# Side-chain requirements of a nanobody against an NAD-dependent epimerase/dehydratase domain-containing protein

The target is an NAD-dependent epimerase/dehydratase domain-containing protein from ecological metagenomes, possibly a single domain of it.

Target sequence: MPIKEDVRRNHGTPYALQKLIGEQYVCMYATLYGVPGISLIYSNVFGTRRQTEKGAYPNVLAAFSKQKKELGRLLITGDGEQTRDFIHVYDVVDANLKAALSDVGDGSVLNISSGRQTSINAIAGFFDCPVDYIEPRPGEARHLVLDPTKARDILGWSCKISLEKGIKLYFSS

Starting nanobody, numbered sequentially along the chain: EVQLVESGGGVVQPGGSLRLSCVASRIDFRFNIMAWYRQTPGNQRDWLATISLGGYGNYADSVKGRFTVSRDNAKNTVYLQMNSLRPEDTALYYCRDLTLGYWGQGTLVTVSS

All structures and binding outcomes here are computed predictions, with no measured affinity behind them.

## The CDR2 and CDR3 loops

The first trial, G54K in the binder's CDR2, is predicted to impair binding relative to the starting design. G54 only grazes the target's D128, and with lysine in its place the model cannot position the nanobody reliably. A positive charge beside an aspartate might seem attractive, but glycine takes little room and permits backbone angles that other residues resist. The loop may depend on either property, although the uncertain pose leaves this open. The starting design remains the running best.

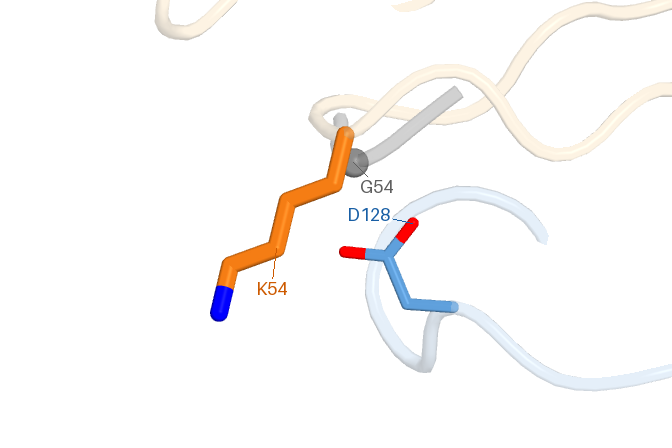
G54K beside the target's D128, with the old side chain in gray, the new one in orange and target residues in blue. Each close-up shows one of several predicted models, with close polar atoms joined by dashes; only those that persist from model to model count as bonds in the text.

In the second trial, L100D in CDR3 is predicted to be tolerated, with about the same outcome as the running best. Leucine lies at the very margin of the target's E164, whereas aspartate makes no lasting contact, and the binder's neighboring T99 loses its contact with the target's F126. The position is probably exposed enough for the new carboxylate to stay clear of the glutamate. L100 is retained.

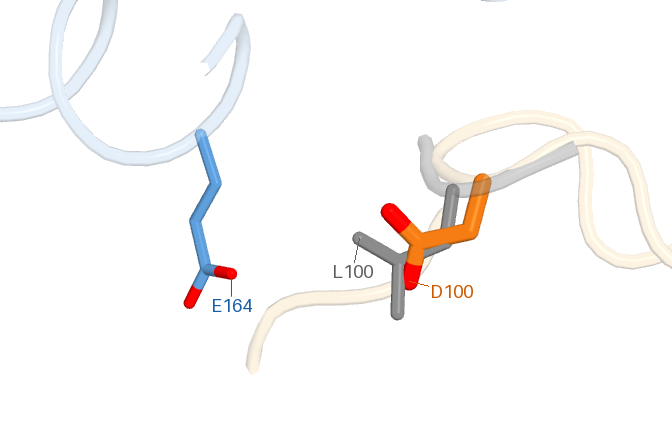
L100D near the target's E164.

The third trial places the same side chain in CDR2, and Y56D is computed to be strongly unfavorable. The tyrosine rests against the target's C129 and P130, a sensible pairing of an aromatic ring with a largely nonpolar stretch of loop. The aspartate variant has no dependable binding geometry. It removes the ring and also brings a negative charge near the target's D128, and this trial alone cannot separate the two effects. The substitution is dropped.

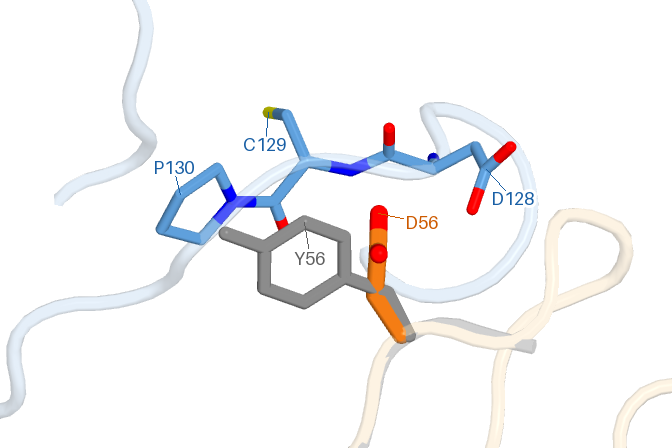
Y56D, with the variant laid onto the earlier design's pose, beside the target's D128, C129 and P130.

With G101Q, the fourth trial, predicted affinity increases. The CDR3 glycine has no persistent contact with the target, while glutamine reaches out to form a hydrogen bond with the backbone of the target's Q117. A long, neutral side chain ending in an amide suits an exposed loop backbone, and the new bond plausibly explains the gain. G101Q is carried forward in the new running best.

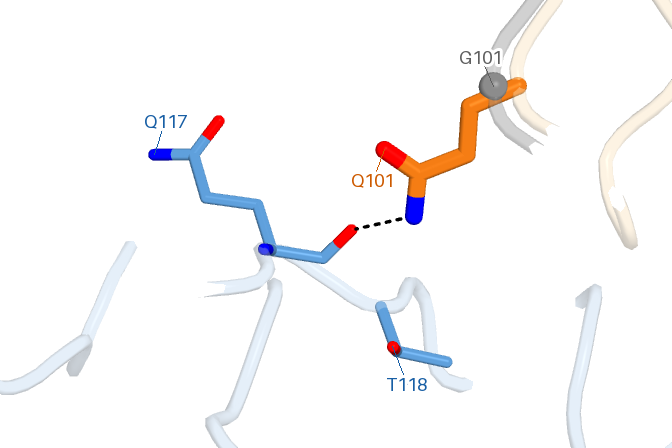
G101Q beside the target's Q117 and T118.

## CDR1 and the helical face

The fifth trial, R30G in CDR1, is predicted to improve binding by a large margin. Neither arginine nor glycine keeps a contact with the target, and the only change noted elsewhere is the loss of a hydrogen bond from the binder's N58 to the backbone of the target's V131. The contacts therefore do not explain the result. Glycine might let CDR1 settle into a better shape, but that is conjecture. R30G joins G101Q in the running best.

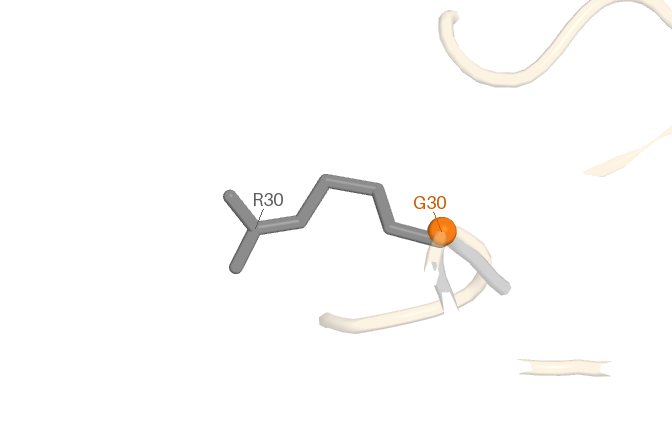
R30G, with no target residue close enough to be drawn.

T99V in CDR3, the sixth trial, makes the nanobody less likely to bind, by the model. In the running best, threonine touches both F126 and E164 of the target, but valine keeps only F126. The two side chains have nearly the same shape, with a methyl replacing the hydroxyl, so a partly polar residue appears better suited to a site between an aromatic ring and a carboxylate. The binder's N58 regains its bond to V131 and its L98 meets the target's N121, yet these additions do not compensate. T99 stays.

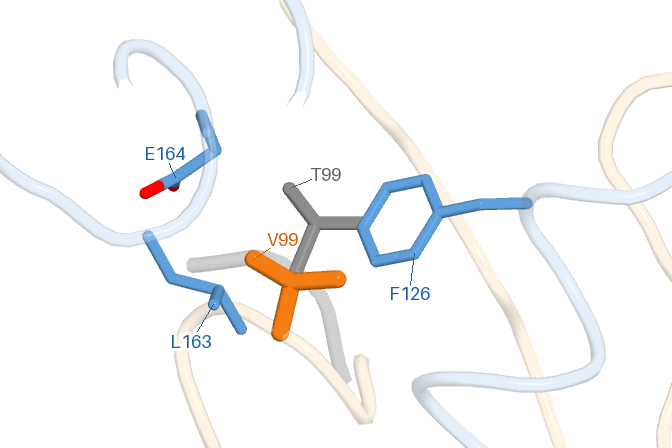
T99V among the target's F126, L163 and E164.

In the seventh trial, I33V in CDR1 is computed to be favorable. Isoleucine and valine both lie against the target's helical residues G125 and F126, so the contact partners give no reason for the difference. Because G125 has no side chain, the binder can approach the helix closely here, and removing one carbon may ease that approach while preserving the hydrophobic contact. The running best now carries R30G, I33V and G101Q.

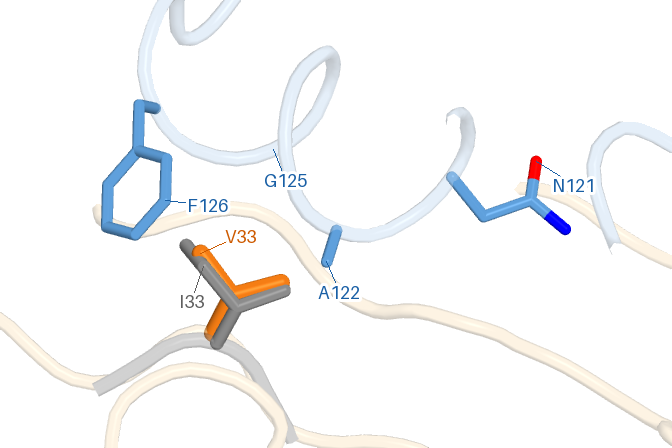
I33V facing the target's N121, A122, G125 and F126.

## Around the acidic residues D128 and E164

The eighth trial, S52G in CDR2, leaves predicted affinity essentially unchanged. Serine sits against the target's G125 and D128 and hydrogen-bonds to the aspartate, whereas glycine only brushes them. In the variant, however, the backbone of the binder's G55 and Y56 forms hydrogen bonds to D128, and N58 again bonds to the target's V131. The loop seems able to satisfy the carboxylate with its main chain when the hydroxyl is missing. With no net gain, S52 is kept.

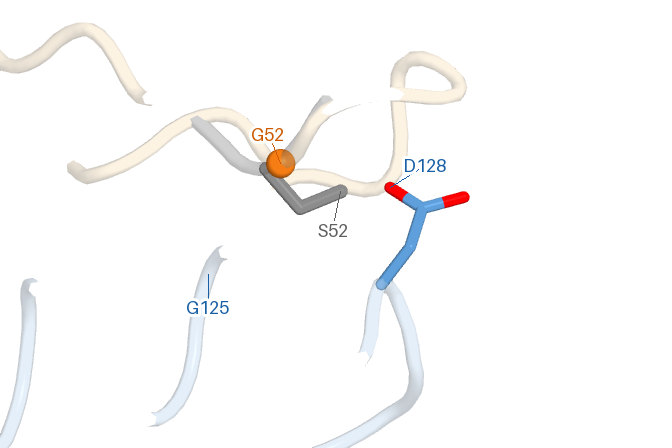
S52G beside the target's G125 and D128.

L100M, the ninth trial, is computed to be neutral. The CDR3 leucine now rests against the target's E164, and methionine does the same. One flexible hydrophobic side chain replaces another of similar size, which, together with the earlier aspartate result, suggests a permissive position at the rim. The running best is unchanged.

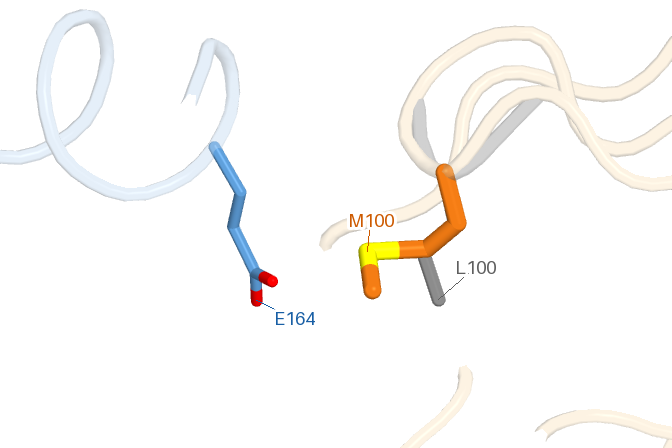
L100M against the target's E164.

In the tenth trial, Y56T in CDR2 is predicted to be tolerated, neither helping nor harming appreciably. Tyrosine covers the target's D128, C129 and P130, and threonine exchanges that surface for a hydrogen bond to D128. The backbone of the binder's G54 loses its own bond to D128, while N58 recovers the bond to V131. The ring is thus dispensable in this design. That points to charge as the likelier problem with Y56D, although the two substitutions were made in different backgrounds. Y56 remains.

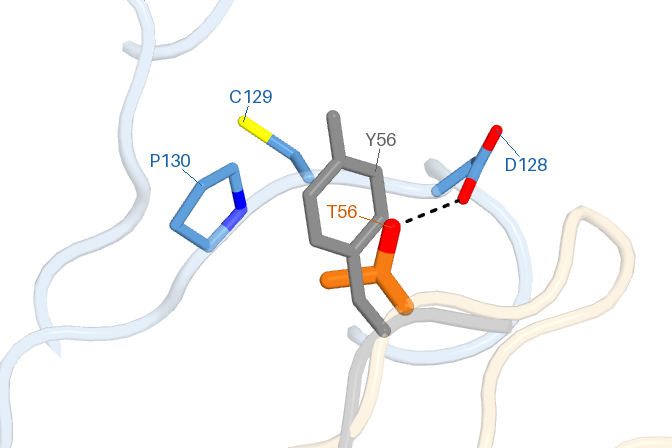
Y56T beside the target's D128, C129 and P130.

Predicted affinity decreases sharply with S52K, the eleventh trial. Lysine preserves the serine's contact with the target's G125 but forms no salt bridge to D128. It instead hydrogen-bonds to the backbone of the target's F127 and C129, while the serine's bond to D128 disappears and the binder's T99 parts from the target's E164. Since glycine is accepted here, the loss of the hydroxyl is an insufficient explanation. More probably, a long, charged side chain crowds a close-fitting site and shifts the binder. The substitution is not adopted.

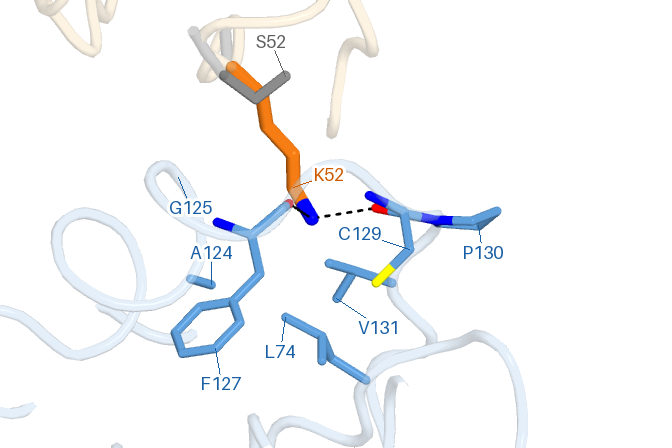
S52K among the target's A124, G125, F127, C129, P130 and V131.

## Around N121 and A122

The twelfth trial, L98I in CDR3, is predicted to be damaging. Leucine contacts the target's A122, and isoleucine extends this to N121. The binder's N58 also regains its bond to V131, but T99 loses the target's E164. Isoleucine branches closer to the backbone than leucine does, which may displace the loop enough to outweigh the added contacts. L98 is kept.

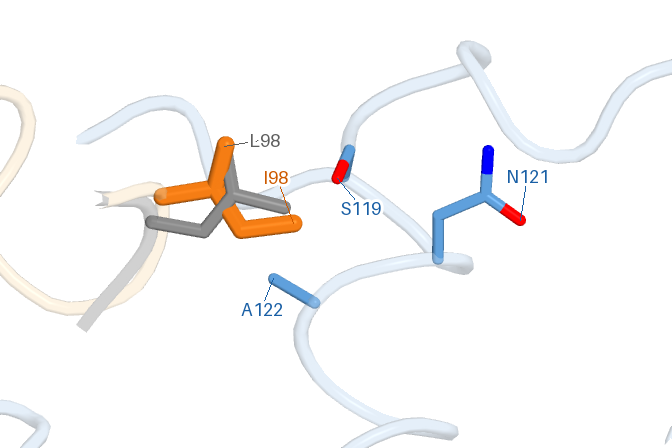
L98I near the target's S119, N121 and A122.

L98N, in the thirteenth trial, leaves the nanobody about as likely to bind, by the model. Asparagine lies against the target's A122 just as leucine does. It is polar, but it branches at the same carbon as leucine, so shape appears to matter more than hydrophobicity at this position. The running best again keeps L98.

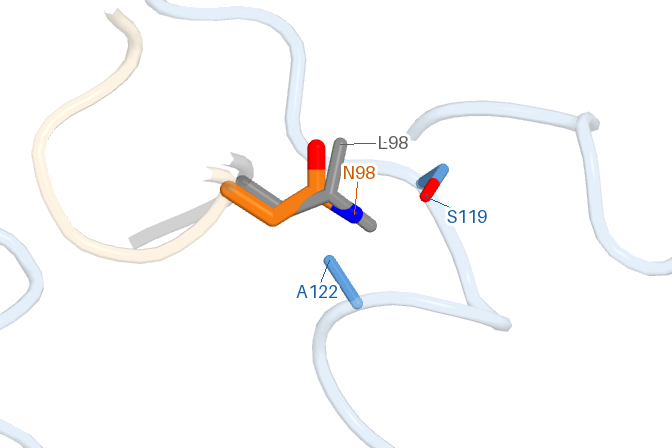
L98N near the target's S119 and A122.

In the fourteenth trial, L98F is predicted to impair binding severely. In place of leucine's contact with the target's A122, the model finds no trustworthy arrangement of the complex. Phenylalanine shares leucine's branch point, but its rigid ring is probably too large for the space beside the helix. The three variants together suggest a site that limits both bulk and branching near the backbone. This substitution is also discarded.

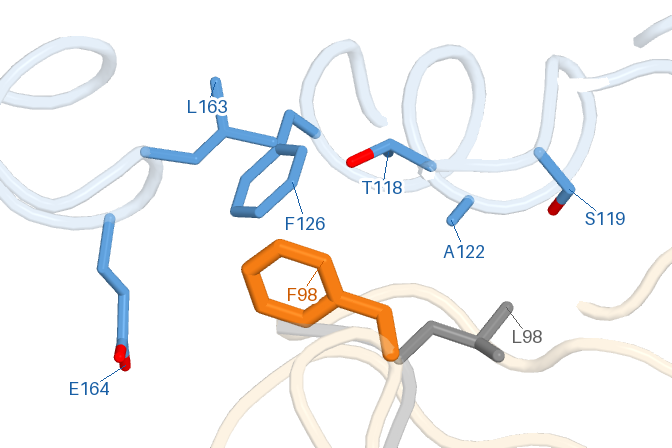
L98F with the target's T118, S119, A122, F126, L163 and E164.

The fifteenth trial, T50I in CDR2, is computed to be unfavorable. Threonine scarcely reaches the target's N121, whereas isoleucine sits firmly against it. The binder's W47 loses its own contact with N121 and gains a hydrogen bond to the backbone of the target's D79. Its N58 likewise gives up the target's Y133 while bonding to V131. The larger, nonpolar side chain seems to win its contact at its neighbors' expense, and T50 is retained.

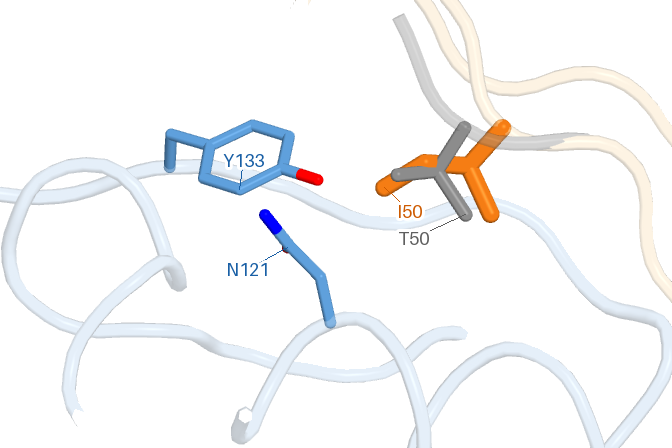
T50I beside the target's N121 and Y133.

## The assembled interface

The best design overall is the one reached in the seventh trial, combining R30G, I33V and G101Q. Its interface is modelled with confidence, and its predicted binding is much better than that of the starting nanobody.

Final sequence: EVQLVESGGGVVQPGGSLRLSCVASRIDFGFNVMAWYRQTPGNQRDWLATISLGGYGNYADSVKGRFTVSRDNAKNTVYLQMNSLRPEDTALYYCRDLTLQYWGQGTLVTVSS

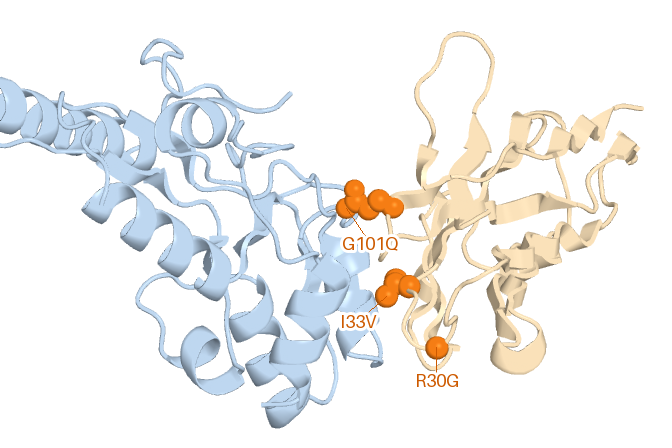
The whole final complex, with the target in pale blue, the binder in pale orange and the side chains that differ from the start as orange spheres.

## What the target asks of a binder

The predictions favor close, mostly hydrophobic coverage of the target's G125 and F126 by the binder's F31, V33, L53 and T99. F31 also reaches the target's E164, I167 and K168, and L53 makes a main-chain hydrogen bond with G125. On the framework side, the binder's Y37 hydrogen-bonds to the target's E81, and W47 lies against E81, N121 and Y133. F31, L53, Y37 and W47 are never varied, so their importance is inferred from contacts alone.

Around the target's D128, the model prefers a compact CDR2 that offers neutral hydrogen-bond donors: serine or glycine at 52, glycine at 54, and tyrosine or threonine at 56. In CDR3 it favors leucine or asparagine at 98, threonine at 99 and a glutamine at 101 that can reach the backbone of the target's Q117, while position 100 is permissive. In CDR1 it prefers valine at 33 and, for reasons the contacts do not reveal, glycine at 30.

The predictions argue against lysine at 52 or 54, aspartate at 56, isoleucine at 50 or 98, phenylalanine at 98 and valine at 99. An added contact is not enough in itself, since the bond from the binder's N58 to the target's V131 returns in several variants without any predicted gain. The better guide appears to be whether a side chain fits its space while leaving its neighbors' contacts in place.